User: How can an antibody grip a site that mixes strand backbone, hydrophobic side chains and charges of both signs? The target is the Bradyrhizobium ribonucleoside-diphosphate reductase alpha chain, possibly just one domain.

Target: MTRQRLPNKRLSIAFSFECEGFRYRATASRFADGRLAEIFLDTDKLDTPLQQNAETAAVLVSLLLQHGVDVGTIRHSIRGPIAIAIDLAEAP

Starting Fv: VH: QVQLQQSGAELVKPGASVKLSCKASGYTFTKSSINWVRQRPEQGLEWIGWIYPKSGKTQYNEKFKGKATLTTDTSSSTAYMQLSRLTSEDSAVYFCARTDPTLGLKYWGQGTLVTVSA VL: DIVMTQSPATLSVTPGDRVSLSCRASQSINGNVHWYQQKSHESPRLLIKYAYRLESGIPSRFSGSGSGSDFTLSINSVEPEDVGVYYCQNTEGIPYTFGAGTKLELK

The predicted pose of the binder on its target:
Amino acid sequence: MTRQRLPNKRLSIAFSFECEGFRYRATASRFADGRLAEIFLDTDKLDTPLQQNAETAAVLVSLLLQHGVDVGTIRHSIRGPIAIAIDLAEAP
Amino acid sequence: QVQLQQSGAELVKPGASVKLSCKASGYTFTKSSINWVRQRPEQGLEWIGWIYPKSGKTQYNEKFKGKATLTTDTSSSTAYMQLSRLTSEDSAVYFCARTDPTLGLKYWGQGTLVTVSA
Amino acid sequence: DIVMTQSPATLSVTPGDRVSLSCRASQSINGNVHWYQQKSHESPRLLIKYAYRLESGIPSRFSGSGSGSDFTLSINSVEPEDVGVYYCQNTEGIPYTFGAGTKLELK
């Protein structure tokens, strides 16, 4: 099983959302075939446990996506702000 | 069905305070923020602030700090806004609205008219 | 504060017209803009979120476009029930400012 990495130059979208009274900012990037490949997740306050948890969740999801795990499978296994970010990134 | 039911119209004198209510039903009240928006006669919409019911966390438009105070009562699924030291400039319709995760306001109350008469 | 400038202030149309309403932010807001319709004596109604995503239940004649600081709401064939005021709203930064609105009216 081989990790599929993104090219250095890539298409991405950035959006803000609310989860549990906190504001998050997500950046989502895709492979050439349009599948979600990477997601970053940040909060308004960079030096907090909330920020660290958001970053960690985003890194783990991105690694799964880049190792070929289906986004639907990931989505059904998780909760919280990273799940909302995936839902919003995958919405038409 | 998500519903936000606001309290009835208020007629108040300058200098008084008023407390408006917004009762939520059809969803888990603590799951999303309640926003308040002002609309003065023949004017547009002004965002006042939001409150997250679970924690009581608030964010205000600086313009309304000291004028508006947002609170909630989670046991009754009701959000409140107190407006202090009213003047005729505070005469308006006040809406409550539930934040969608996108930060858009999908569900709105019917509005409460506040009239401040000298 | 991020200022949202809407133009025109009033737009007079005939049913069937294709119309475009402009909303310009004073700085880039990365698509964090939402559009609302407010009919007379009603609460605002969310039409479009994130610049282009049509809210469920909104007719497909409505669409949104734009990015950065320049955004457009389009109605490809105006119907009589579309009369009202249209607002854009910034949610990139606090305060979540609205534009002054564009009034859509029939000739």

Advisor: It has to replace the water around polar groups with suitable partners while covering nonpolar surface. All structures and binding outcomes here are computational estimates, not measurements. Numbering is sequential along each chain; binder residues carry VH or VL, and the rest are the target's. Each step is compared with the incumbent, the best design so far.

User: What happens with VH Y52K and VL Y96R?

Advisor: Predicted binding is greatly reduced. In the incumbent, VH Y52 in CDR-H2 rests against E20 and G21, while VL Y96 in CDR-L3 grazes R23. Lost aromatic packing or repulsion from R23 may contribute, but the variant has no reliable pose.

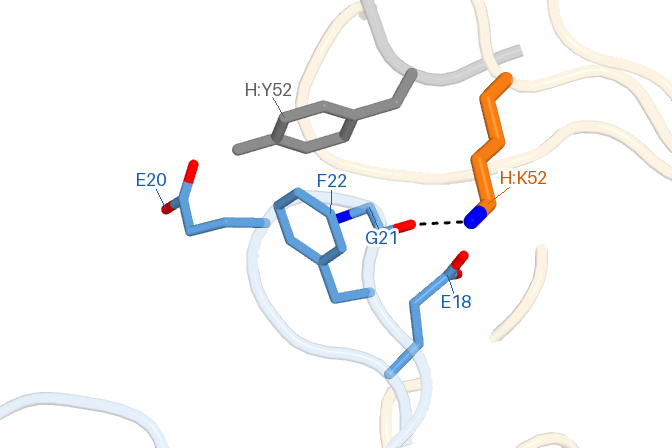
VH Y52K is shown near E18, E20 and G21, with the old side chain gray, the new orange and target residues blue. In every panel, a dashed line is a polar contact in that particular model; the text follows the consensus of the predictions, so the two can differ.

User: And VH Y52K with VL G93L, in CDR-L3?

Advisor: Again, predicted binding is sharply reduced. VL G93 only brushes R23, and the new contacts are uncertain. The shared lysine mutation is a suspect, though it never appears alone.

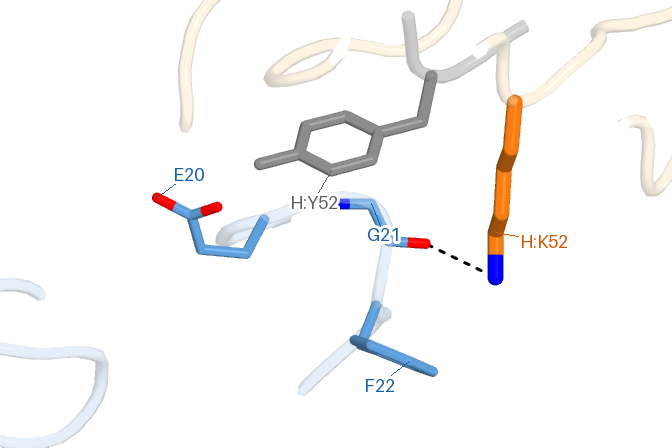
VH Y52K is shown with E20, G21 and F22.

User: What about VL N32Y, R53M and Y96D?

Advisor: They leave predicted binding much reduced. VL N32 in CDR-L1 and VL R53 in CDR-L2 hydrogen-bond to the backbone of S16 and L88, respectively. Tyrosine may be too bulky and methionine lacks a donor, but no dependable pose confirms this or places the aspartate.

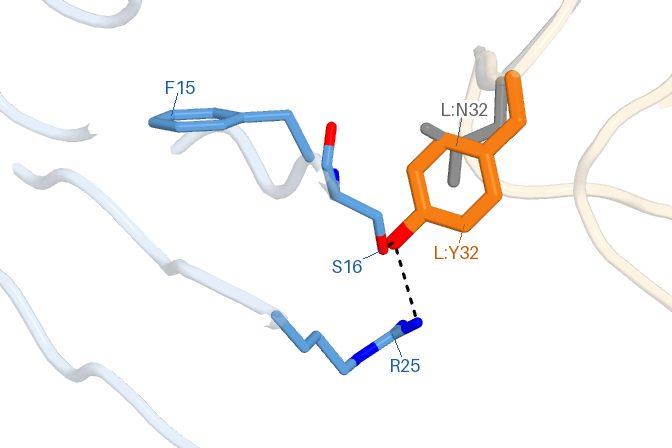
VL N32Y is shown with F15, S16 and R25.

User: How do VH S33G and VL Y50P fare?

Advisor: Predicted binding is severely reduced, with no trustworthy pose. VH S33 in CDR-H1 hydrogen-bonds to E18; VL Y50 in CDR-L2 covers F15 and bonds to the S16 backbone. Both mutations remove a hydroxyl, and proline could also distort its loop.

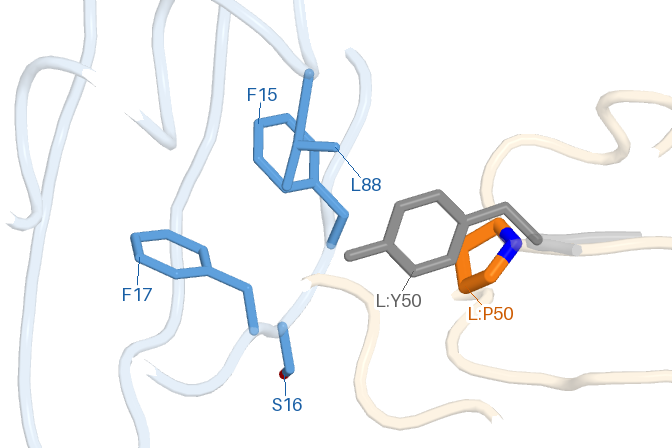
VL Y50P is shown with F15, S16 and L88.

User: What about VH P101M with VL Y50M?

Advisor: This pair greatly reduces predicted binding. VH P101 in CDR-H3 makes a backbone-to-backbone hydrogen bond with E18. Neither methionine is placed with confidence, but the VL mutation again gives up tyrosine's ring and hydroxyl, a plausible cost.

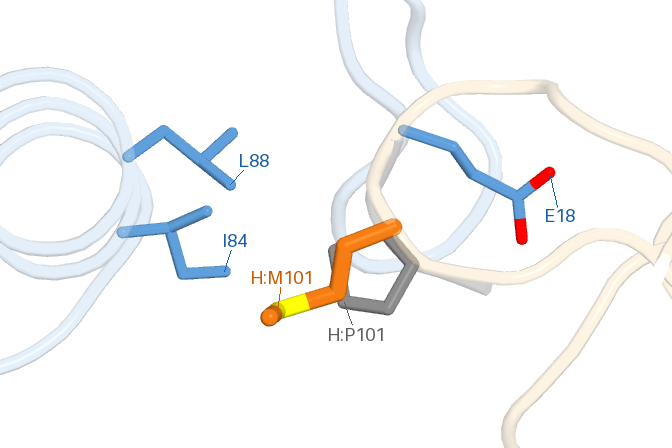
VH P101M is shown with E18, I84 and L88.

User: And VH L103T with VL R53Q and Y96A?

Advisor: Predicted binding is strongly reduced. VH L103 in CDR-H3 lies across S16, F17 and E18. All three replacements are shorter and may fall short of their partners, though their geometry is unresolved.

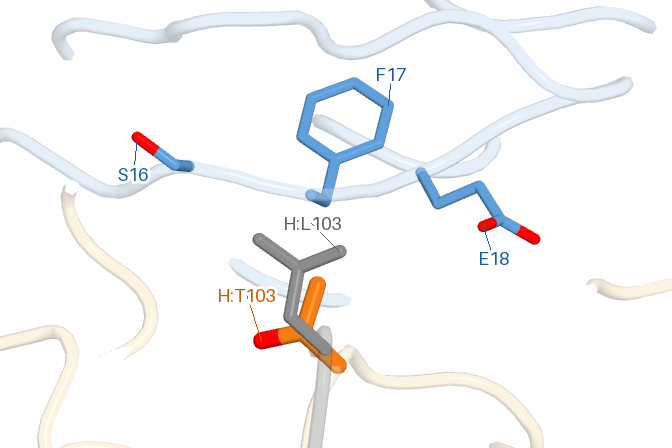
VH L103T is overlaid on the incumbent's pose beside S16, F17 and E18.

User: What do VH T102F, VH L103H and VL R53V do?

Advisor: They reduce predicted binding substantially. VH T102 lightly touches S16 and L88. Two adjacent rings might crowd CDR-H3, and valine cannot make arginine's hydrogen bond, but there is no credible pose to check.

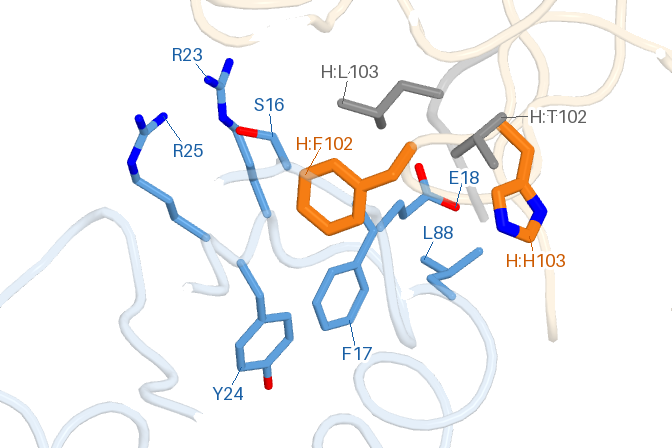
VH L103H and T102F are overlaid on the incumbent's pose near F17, R23 and L88.

User: How about VH S32T and VL N32D?

Advisor: Predicted binding is improved, and both mutations enter the incumbent. VL D32 keeps the bond to the S16 backbone, adds one to its side chain and nestles against F15 and S16. VH S32 in CDR-H1 only skims E18, and threonine makes no stable contact. The aspartate, a good acceptor for serine's hydroxyl, is thus the likelier contributor, though it is not tested alone.

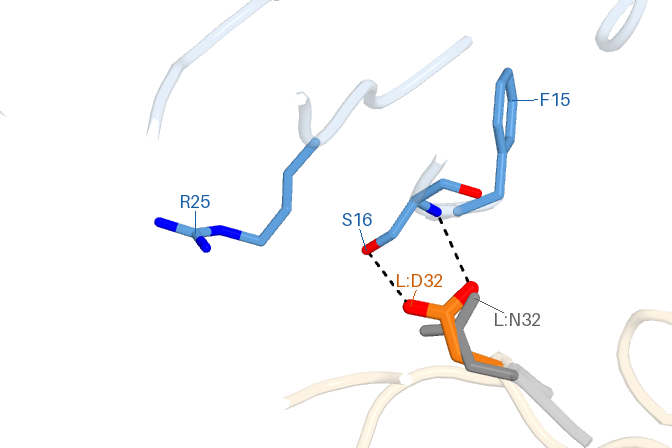
VL N32D is shown with F15, S16 and R25.

User: What follows from VH W50N, VH L103Y and VL T91Q?

Advisor: Predicted binding is greatly reduced. VH W50 in CDR-H2 just reaches G21, VH L103 now contacts S16, F17 and R23, and the backbone of VL T91 in CDR-L3 bonds to R23. Larger residues may crowd that arginine, although the variant cannot be placed reliably.

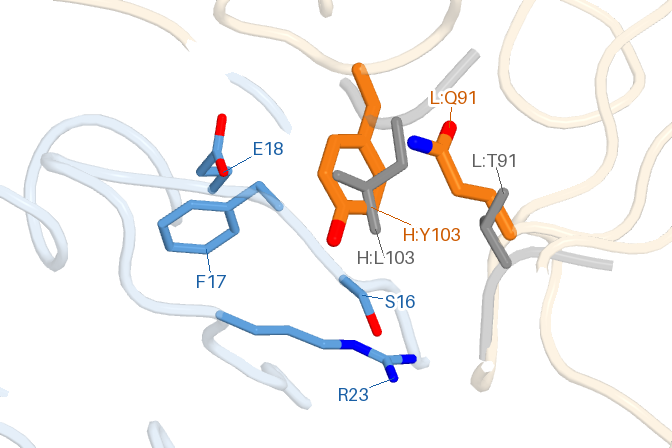
VH L103Y and VL T91Q are shown with F17, E18 and R23.

User: And VL G31L with VL I94Y?

Advisor: This step improves predicted binding and becomes the incumbent. Where glycine hardly meets A14, VL L31 in CDR-L1 forms a backbone-to-backbone hydrogen bond with it and leans on I13. VL Y94 in CDR-L3 lies against R23, whereas isoleucine has no lasting contact. Either may help by burying more surface. Elsewhere, VL Y50 gains L88 packing and the VH S33 backbone bonds to E18.

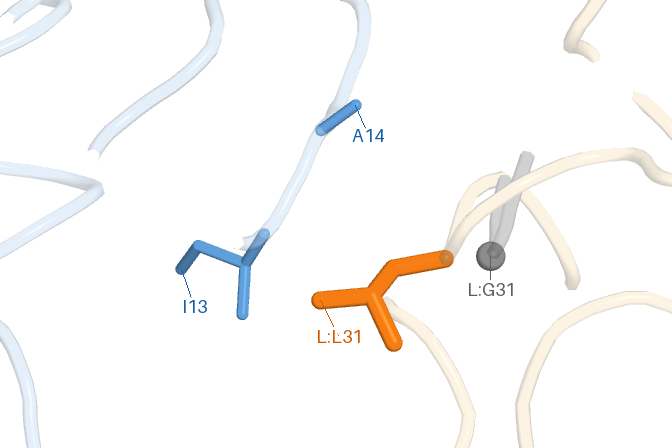
VL G31L is shown with I13 and A14.

User: What about VH P101R, VH L103D and VL I29V?

Advisor: Predicted binding is improved, so all three carry forward. VH R101 trades proline's backbone bond to E18 for a salt bridge with helical D87, despite nearby positive R75. VH D103 keeps leucine's F17 contact, bonds to the E18 backbone and forms a salt bridge with R23. Charge pairing plausibly helps, while VL position 29 in CDR-L1 has no steady contact either way.

Elsewhere, VH W50 settles onto E18 and G21, and VH K57 onto G21, while the backbones of VH S33 and VL E92 lose their bonds to E18 and R23, respectively.

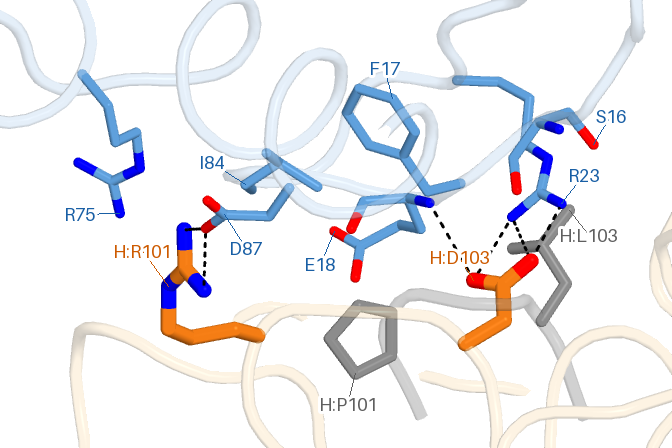
VH L103D and P101R are shown with E18, R23, R75 and D87.

User: How do VL D32M and R53W compare?

Advisor: Predicted binding is sharply reduced, without a convincing pose. VL D32 bonds to S16, and VL R53 by now bonds to the backbone of D87, L88 and E90 while touching L88 and P92. These largely nonpolar replacements probably cannot reproduce that network.

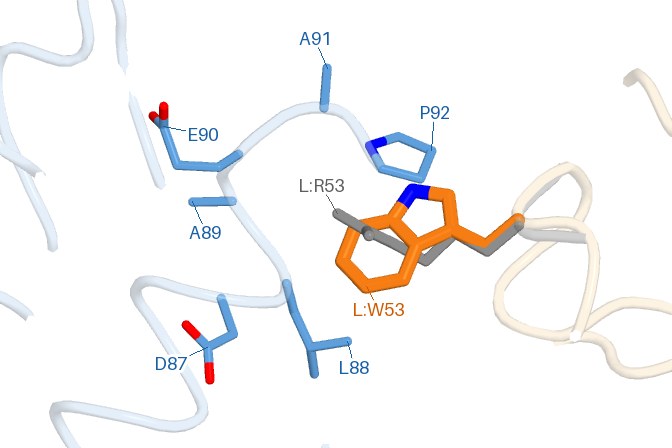
VL R53W is overlaid on the incumbent's pose beside D87 through P92.

User: And VH R101D, VH D103L and VL D32N?

Advisor: Predicted binding is reduced, so the incumbent stays. VH D101 makes a backbone bond with E18 and touches I84, and VH L103 regains broad packing, but both salt bridges disappear. VL N32 loses the bond to the S16 side chain. The VH S33 and VL E92 backbone bonds return as the VH W50 and VH K57 packing goes. The recovered contacts apparently fail to cover the losses.

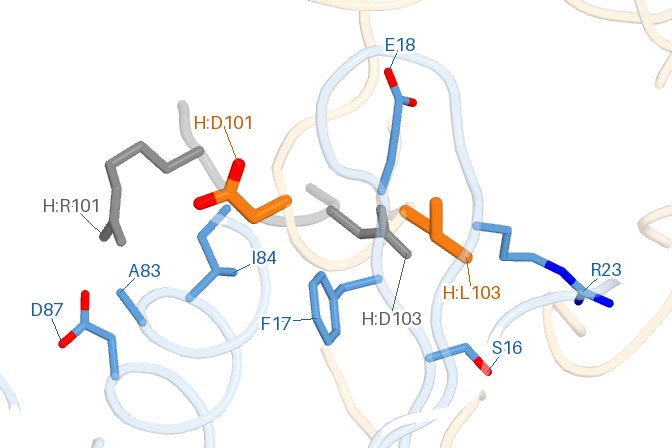
VH D103L and R101D are shown with E18, R23, I84 and D87.

User: What about VH R101W, VH D103E and VL Y50M?

Advisor: They greatly reduce predicted binding, leaving the pose uncertain. Tryptophan cannot form the D87 salt bridge, glutamate keeps its charge but may be too long near R23, and methionine lacks the hydroxyl for bonding to S16. Any could matter.

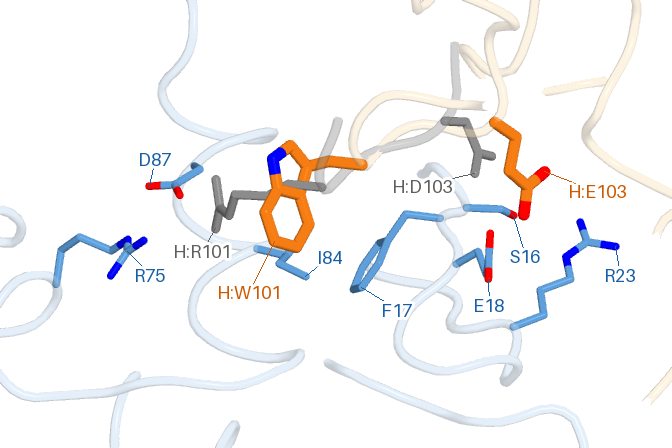
VH D103E and R101W are shown with E18, R23 and D87.

User: And VH S33Y with VH R101F?

Advisor: Predicted binding is much reduced. A bulky ring replaces the small serine bonded to E18, and phenylalanine offers D87 no countercharge. Without a reliable pose, crowding and lost charge pairing remain inferences.

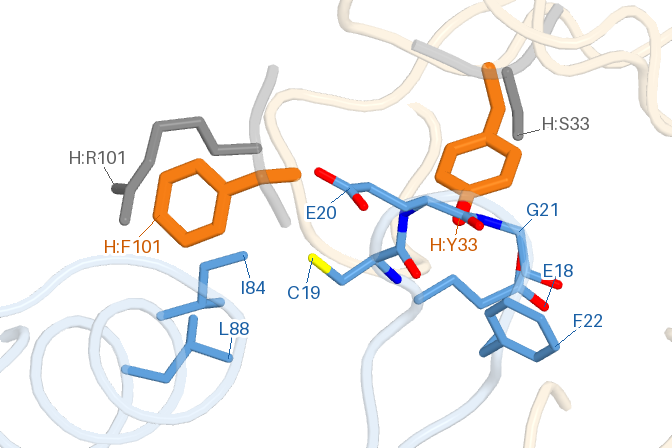
VH R101F and S33Y are shown with E18, E20, I84 and L88.

User: What happens with VH Y52H, VL D32V and VL E92T?

Advisor: Predicted binding is strongly reduced, and the new contacts cannot be assigned. Histidine offers E20 and G21 a smaller ring, and valine's side chain cannot hydrogen-bond to S16. VL E92 in CDR-L3 only grazes S16, so its contacts explain little.

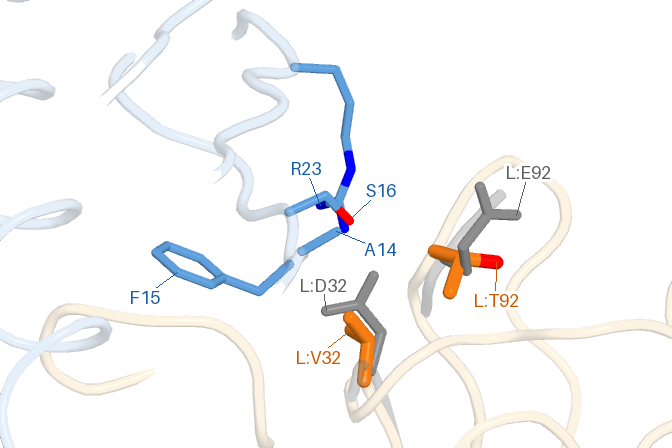
VL D32V and E92T are overlaid on the incumbent's pose near F15, S16 and R23.

User: Which design is best overall?

Advisor: The incumbent carrying VH S32T, P101R and L103D with VL I29V, G31L, N32D and I94Y. Its predicted binding is greatly improved over the start, and its interface is modelled with confidence.

Sequence: VH: QVQLQQSGAELVKPGASVKLSCKASGYTFTKTSINWVRQRPEQGLEWIGWIYPKSGKTQYNEKFKGKATLTTDTSSSTAYMQLSRLTSEDSAVYFCARTDRTDGLKYWGQGTLVTVSA VL: DIVMTQSPATLSVTPGDRVSLSCRASQSVNLDVHWYQQKSHESPRLLIKYAYRLESGIPSRFSGSGSGSDFTLSINSVEPEDVGVYYCQNTEGYPYTFGAGTKLELK

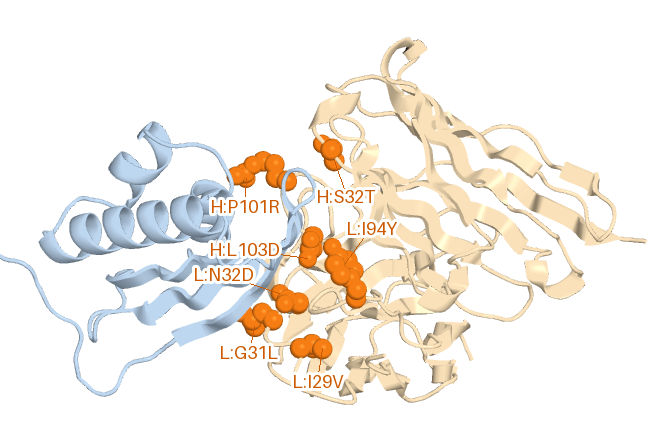
The final complex shows the target in pale blue, the binder in pale orange and mutated side chains as orange spheres.

User: So what does this target want from a binder?

Advisor: The predictions favor hydrogen bonds along the I13 to E18 strand, flanked by packing: leucine at VL 31 for I13, aspartate at VL 32 for S16, tyrosine at VL 50 for F15 and S16, and a small hydroxyl at VH 33 for E18. They favor complementary charges in CDR-H3, with VH R101 facing D87 and VH D103 facing R23. Aromatics at VH 50 and VH 52 cover G21, VL Y96 engages R23, and VL R53 supplies donors to the backbone at the helix end.

Combinations that strip these polar groups or rings, or add bulk at VH 33, VH 103 or VL 32, are disfavored. Since every step changes several residues, each single-position preference remains an inference.